# Designing an antibody Fv against a HicA family toxin

The starting design is an antibody Fv that lies across two helices, a strand and nearby loops of its target, a type II toxin-antitoxin system HicA family toxin from an unclassified Mesorhizobium. Every structure and binding effect here is a computed estimate, and none has been measured.

Target sequence: MKAAHRQTLDKIFANPVSASIKWRDVETLLVALGARVSEGRGSRVRFTLNGITLRVHRPHPSPDTKAYVVREIRTFLIDSGVEL

Starting design: VH: QVQLTESGPGLVAPSQSLSITCTVSGFSLASSVIHWVRQPPGKGLEWLVVIIANYPPEYNSALKSRLSISKDNSKSQVFLKMNSLQTDDTAMYYCAREGIIIYWGQGTTLTVSS VL: DIELTQSPATLSVTPGDSVSLSCRASQSIDERLHWYQQKSHESPRLLIKYASQRLSGIPSRFSGSGSGTDFTLSINSVETEDFGMYFCQQAFGVAWTFGGGTKLEIK

Residues are numbered sequentially along each chain, without a standard antibody scheme. Heavy-chain CDR-H2 faces the target helix carrying R6, D10 and F13, while CDR-H1 meets target E83 and L84. Both chains approach a second helix, around target R74, I78 and D79, and light-chain E31 pairs with target R55 on the strand. Each trial makes one mutation in the parent, the best design so far.

## CDR-H2 and the F13 helix

Q: What does heavy-chain I52L do?

A: The mutant is expected to be a much weaker binder, and is dropped. The isoleucine rests against target F13 and I78, bridging the two helices, whereas leucine yields no reliable bound structure. The two are equally large and similarly hydrophobic, so the position of the branch probably matters.

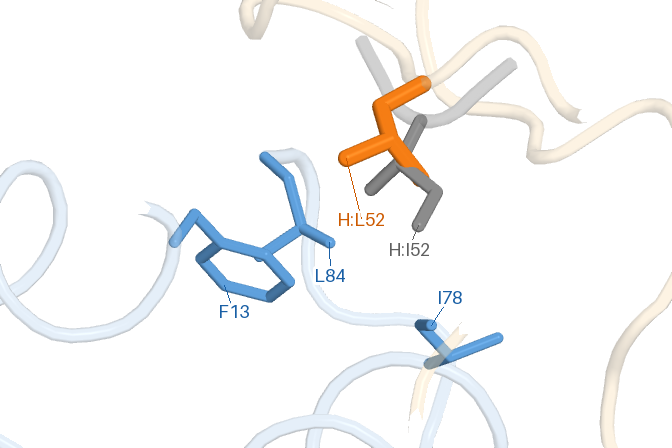
Heavy-chain I52L near target F13, I78 and L84, with the old side chain in gray, the new one in orange and target residues in blue. The close-ups each come from a single predicted structure, whose polar contacts are dashed; a bond that most other predictions lack is treated as absent in the text.

Q: How does heavy-chain Y55M fare?

A: It is computed to be strongly unfavorable, so tyrosine stays. Y55 hydrogen-bonds to target R6 and D10 and lies against L9, D10 and F13. With methionine, the Fv cannot be placed with confidence. A flexible chain plausibly cannot replace a flat ring with a polar tip.

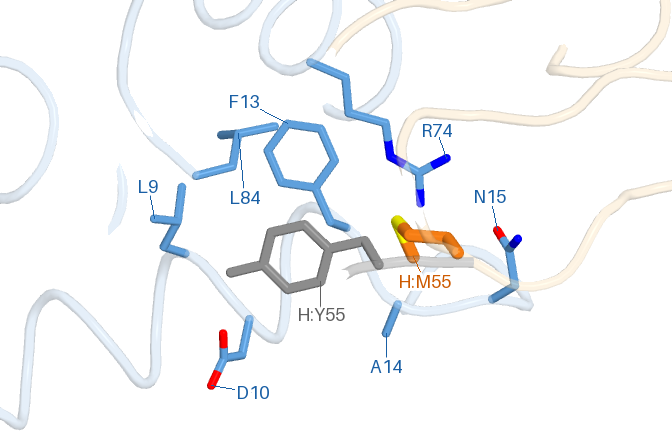
Heavy-chain Y55M with target L9, D10, F13 and their neighbors.

## The light chain beside the D79 helix

Q: What follows from light-chain Y50F, in CDR-L2?

A: Predicted binding is about the same, and the parent is retained. Phenylalanine still contacts target I52 and D79 but lacks tyrosine's hydrogen bond to D79. Meanwhile, light-chain R32 touches target T75, and the light-chain F92 backbone hydrogen-bonds to it. The hydroxyl seems dispensable, or these contacts make up for it.

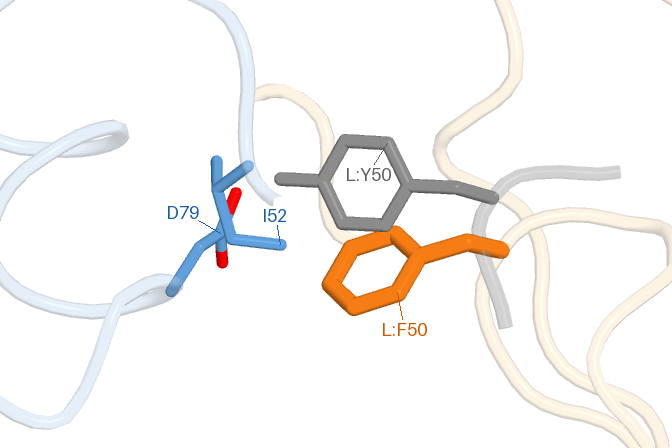
Light-chain Y50F beside target I52 and D79.

Q: And light-chain G93D, in CDR-L3?

A: This design is expected to be a stronger binder and becomes the parent. Glycine only grazes target T75, while aspartate forms a salt bridge with target R71. Heavy-chain E58 also pairs with R71, heavy-chain I100 meets target G81, and light-chain R32 hydrogen-bonds to the target T53 backbone, although light-chain V94 leaves target I78. An acid suits a neighboring arginine, but the wider adjustment may contribute too.

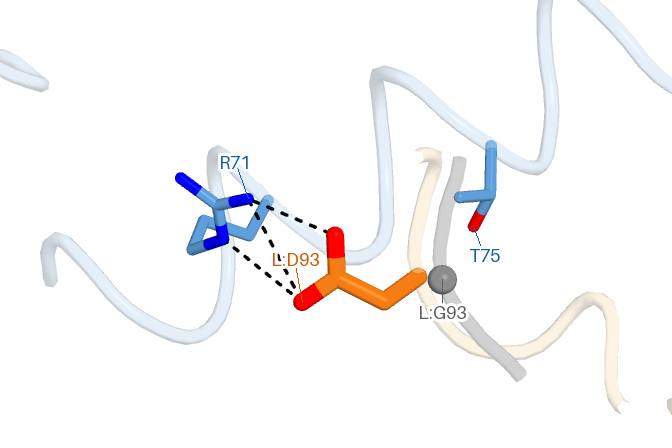
Light-chain G93D beside target R71 and T75.

Q: What happens with light-chain R32K, in CDR-L1?

A: The mutation is computed to be neutral and is not kept. Lysine retains the positive charge but loses arginine's hydrogen bond to the target T53 backbone, and finds no consistent partner. That bond apparently adds little.

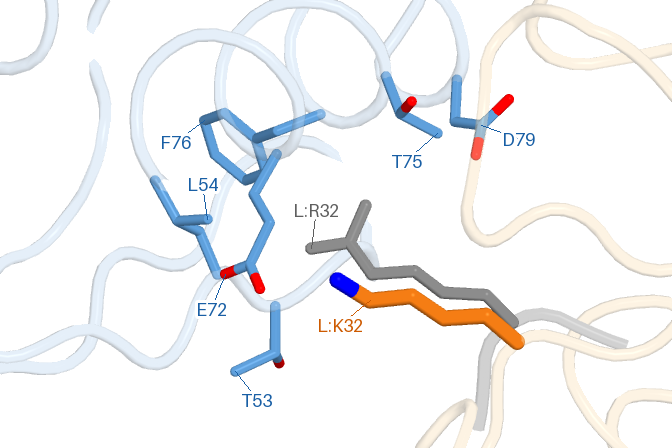
Light-chain R32K among target T53, L54, E72, T75, F76 and D79.

## Along CDR-H2

Q: What is the effect of heavy-chain Y55R?

A: A much weaker binder is expected, and the parent stands. Tyrosine's hydrogen bonds to target R6 and D10 give way to a salt bridge with D10 and a hydrogen bond to the target L84 backbone, while contact with F13 remains. Heavy-chain E58 and light-chain D93 both lose target R71. Matching the charge of D10 seems a poor substitute for tyrosine's fit.

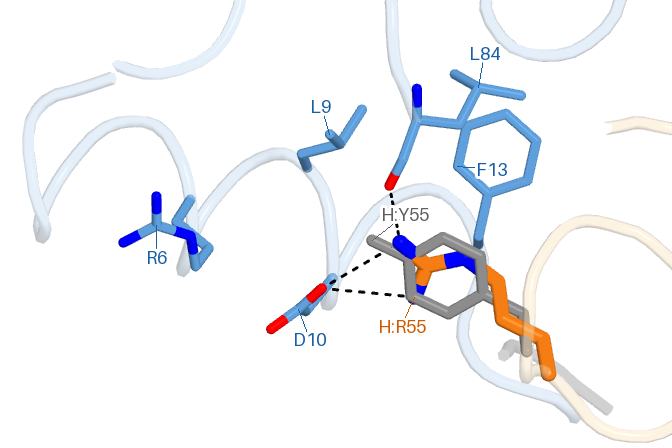
Heavy-chain Y55R near target R6, L9, D10, F13 and L84.

Q: How about heavy-chain Y55L?

A: Leucine is computed to be highly unfavorable and is discarded. No dependable binding pose emerges to replace tyrosine's contacts with target R6, D10 and F13. Together with methionine and arginine, this suggests that the site needs the ring, the hydroxyl or both.

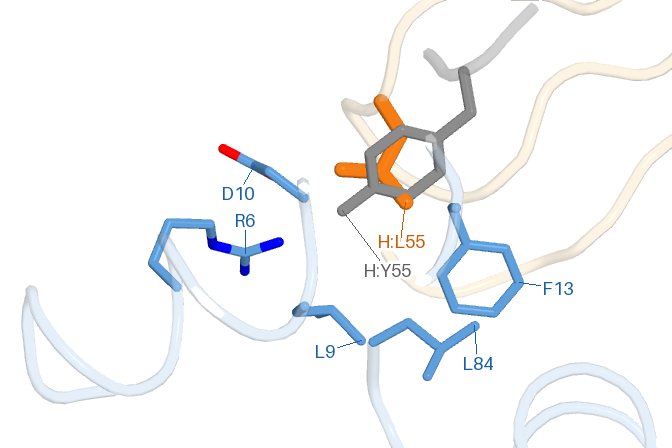
Heavy-chain Y55L near target R6, L9, D10, F13 and L84.

Q: What does heavy-chain E58R change?

A: Expected binding hardly moves, and glutamate is retained. E58 forms salt bridges with target R71 and R74, whereas arginine puts a positive charge near R74. Light-chain D93 also loses its bridge to R71. The contacts do not explain this tolerance, though solvent-exposed ion pairs often contribute little.

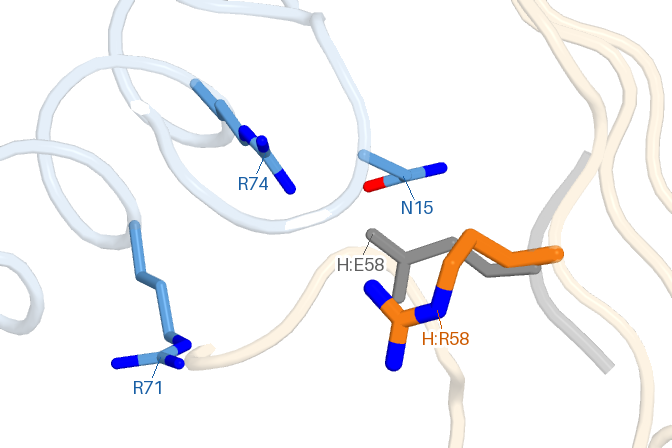
Heavy-chain E58R near target N15, R71 and R74.

## CDR-L3 and CDR-H3 around D79

Q: How does light-chain A91V turn out?

A: It is computed to be favorable and joins G93D in the parent. Both alanine and valine only brush target T75 and D79, so the contacts leave the gain unexplained. The larger side chain might steady CDR-L3 from within.

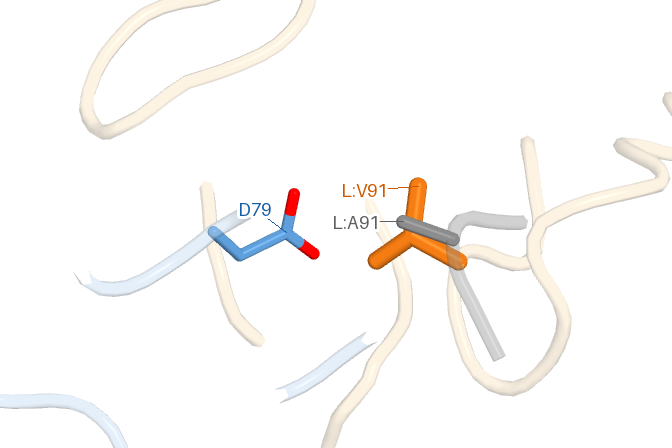
Light-chain A91V near target D79.

Q: What comes of heavy-chain E98R, in CDR-H3?

A: The result is expected to be a stronger binder, so R98 is carried forward. Glutamate touches target I78 and D79, placing two negative charges close together. Arginine keeps the I78 contact and forms a salt bridge with D79. Turning repulsion into attraction likely outweighs the loss of a hydrogen bond between the light-chain V94 backbone and target T75.

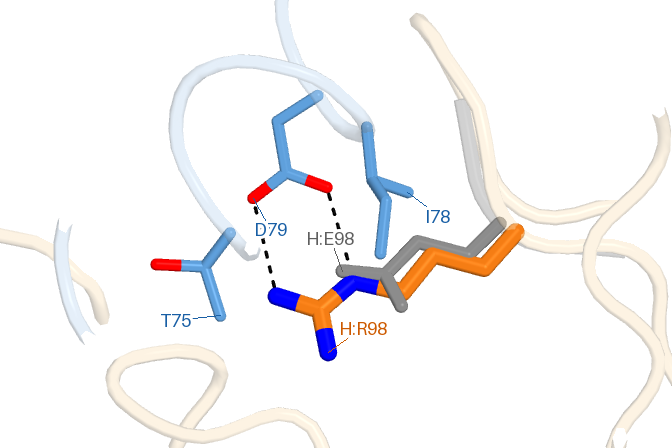
Heavy-chain E98R beside target T75, I78 and D79.

Q: What about heavy-chain I100L, further along that loop?

A: The computed effect is negligible, and isoleucine stays. I100 lies against target G81, and leucine touches both G81 and S80. This spot at the end of the helix appears to accept either shape.

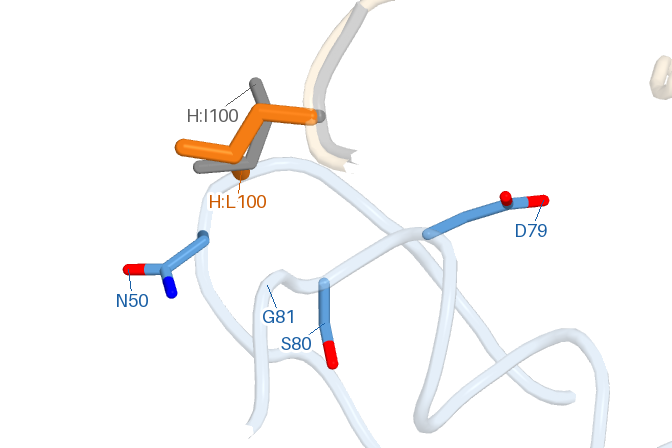
Heavy-chain I100L near target N50, D79, S80 and G81.

## Around the rim

Q: How does heavy-chain S31T, in CDR-H1, compare?

A: It is expected to bind about as well as the parent, which is kept. Serine contacts target E83 and L84, while threonine contacts only L84. The added methyl group seems to offer little against this terminal loop.

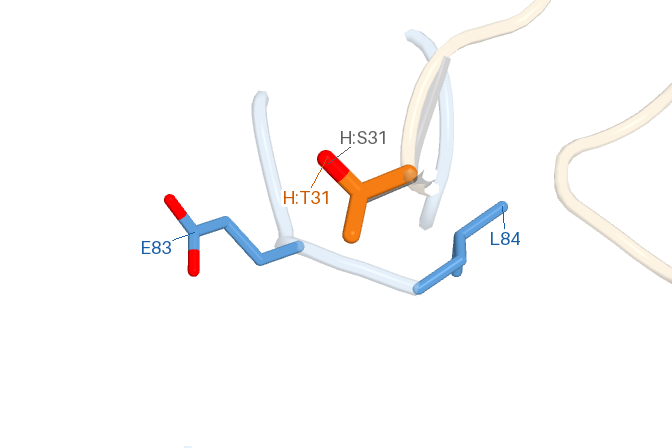
Heavy-chain S31T beside target E83 and L84.

Q: What results from heavy-chain E58L?

A: This is computed to be neutral and is not adopted. Glutamate's salt bridge with target R71 is replaced by glancing contact with target N15 and R74. Heavy-chain Y55 gains target L9, and light-chain V94 gains target R74 and I78. In exchange, heavy-chain I52 loses target I78, light-chain Y50 no longer packs against target D79, and light-chain D93 loses R71. These shifts may roughly cancel.

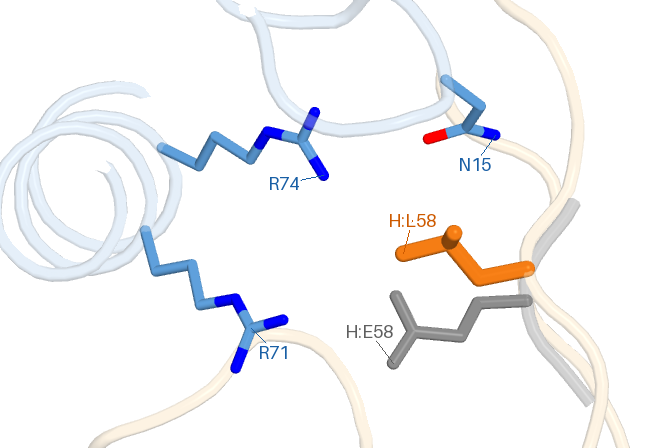
Heavy-chain E58L near target N15, R71 and R74.

Q: Where does light-chain R32E lead?

A: The design is expected to be a weaker binder, so arginine remains. The hydrogen bond to the target T53 backbone disappears, and glutamate sits near the similarly charged target D79. Heavy-chain R98 gains target T75, but heavy-chain S31 and I100 lose target E83 and G81, respectively. Lysine loses the same hydrogen bond without a penalty, which points to charge as the likelier cause.

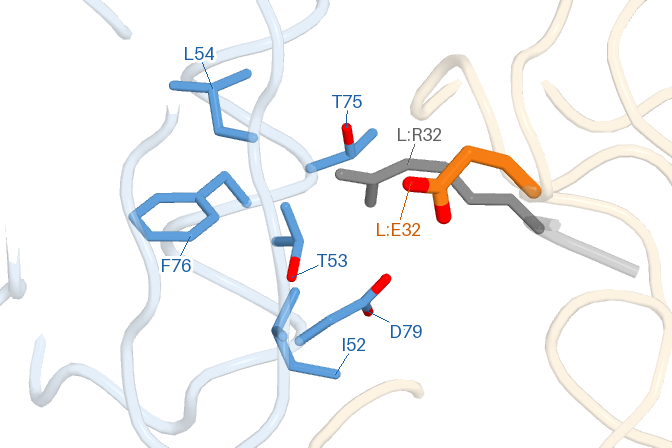
Light-chain R32E among target I52, T53, L54, T75, F76 and D79.

Q: What is the outcome of heavy-chain I100F?

A: Computed binding stays level, and the parent is unchanged. The ring trades isoleucine's contact with target G81 for one with target N50. Heavy-chain S31 gains a hydrogen bond to target E83, and heavy-chain R98 reaches target T75. There seems to be room for a larger hydrophobic group, but no reward.

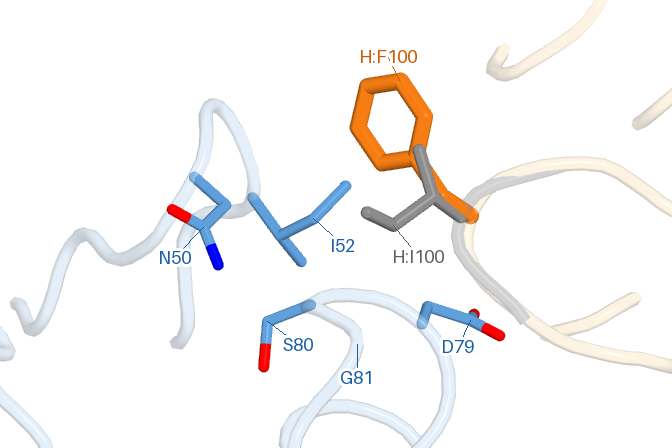
Heavy-chain I100F near target N50, I52, D79, S80 and G81.

## CDR-H1 and CDR-H2

Q: What does heavy-chain S31E bring?

A: No real change in binding is expected, and serine is kept. Serine touches target E83 and L84, whereas glutamate touches only E83, acid against acid. Heavy-chain R98 also picks up target T75. Water may screen the like charges at this edge of the interface.

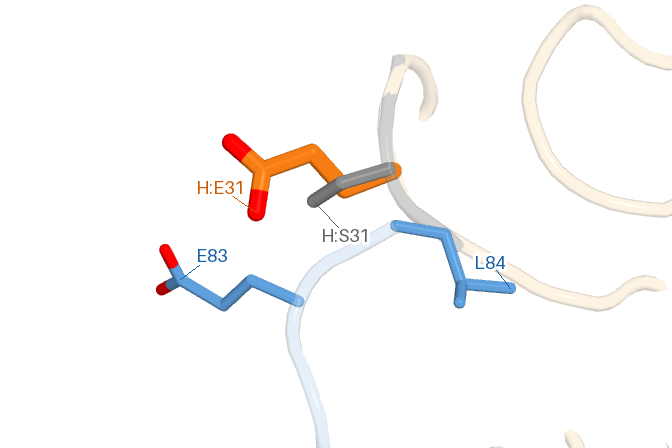
Heavy-chain S31E beside target E83 and L84.

Q: And heavy-chain V33E?

A: It is computed to be very unfavorable, and valine stays. Both side chains contact target I78, but with glutamate, heavy-chain P56 loses target N15 and heavy-chain I100 loses target G81. Pressing a charge against hydrophobic I78 probably strips it of water without supplying a partner.

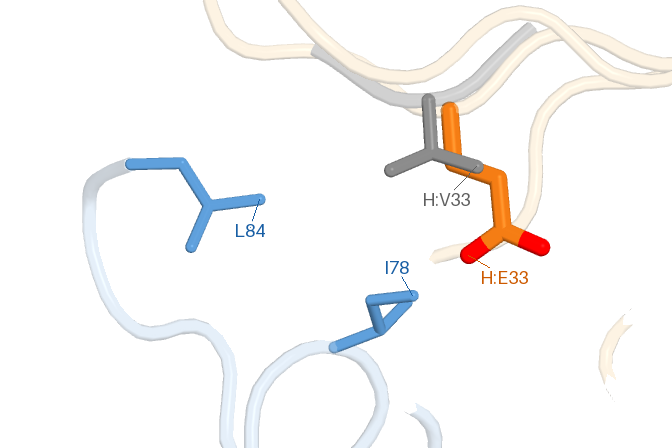
Heavy-chain V33E beside target I78 and L84.

Q: How does heavy-chain E58Q perform?

A: Glutamine is computed to be neutral and is not carried forward. It gives up glutamate's salt bridge with target R71 and only skims target N15 and R74. Heavy-chain A53 loses target L84, heavy-chain P56 loses N15, and light-chain D93 loses R71. As with arginine and leucine here, the R71 bridges vanish at little predicted cost, so the benefit of G93D may not rest on its salt bridge alone.

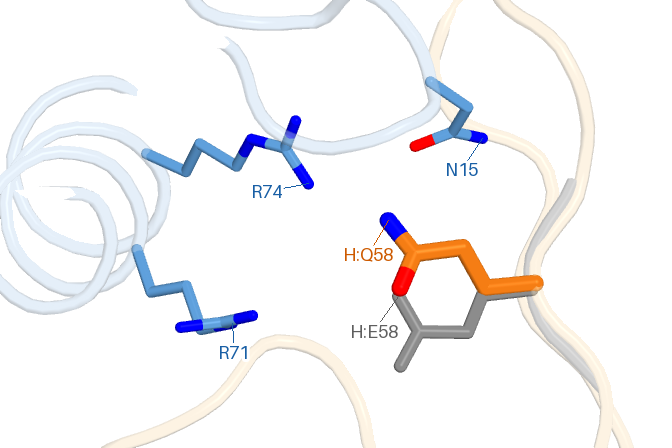
Heavy-chain E58Q near target N15, R71 and R74.

## The assembled interface

The best design combines light-chain A91V/G93D with heavy-chain E98R. It is expected to be a much stronger binder than the start, and its interface is modelled with confidence.

Final design: VH: QVQLTESGPGLVAPSQSLSITCTVSGFSLASSVIHWVRQPPGKGLEWLVVIIANYPPEYNSALKSRLSISKDNSKSQVFLKMNSLQTDDTAMYYCARRGIIIYWGQGTTLTVSS VL: DIELTQSPATLSVTPGDSVSLSCRASQSIDERLHWYQQKSHESPRLLIKYASQRLSGIPSRFSGSGSGTDFTLSINSVETEDFGMYFCQQVFDVAWTFGGGTKLEIK

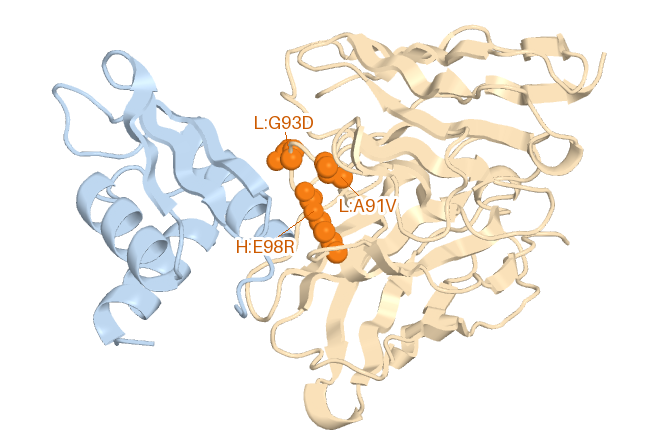
The final complex, with the target in pale blue, the binder in pale orange and side chains that differ from the start as orange spheres.

## What this target wants

The predictions favor a closely fitted hydrophobic center over target F13 and I78, carried by heavy-chain V33, I52 and Y55. They call for a nonpolar side chain such as valine at 33 and isoleucine's branched shape at 52. At 55 they prefer tyrosine, which covers F13 while hydrogen-bonding to target R6 and D10.

Around that center, they favor arginine at heavy-chain 98 to pair with target D79, and arginine or lysine at light-chain 32. In CDR-L3 they prefer aspartate at 93, near target R71, and valine at 91, for reasons the contacts do not reveal. Light-chain 50 accepts either tyrosine or phenylalanine, and heavy-chain 31, 58 and 100 tolerate every substitution tried without a computed gain.

The predictions argue against acidic side chains near target D79, a glutamate against target I78, and even the modest swap of heavy-chain I52 for leucine. They also disfavor giving up heavy-chain Y55, whether for a hydrophobic chain or for a new salt bridge.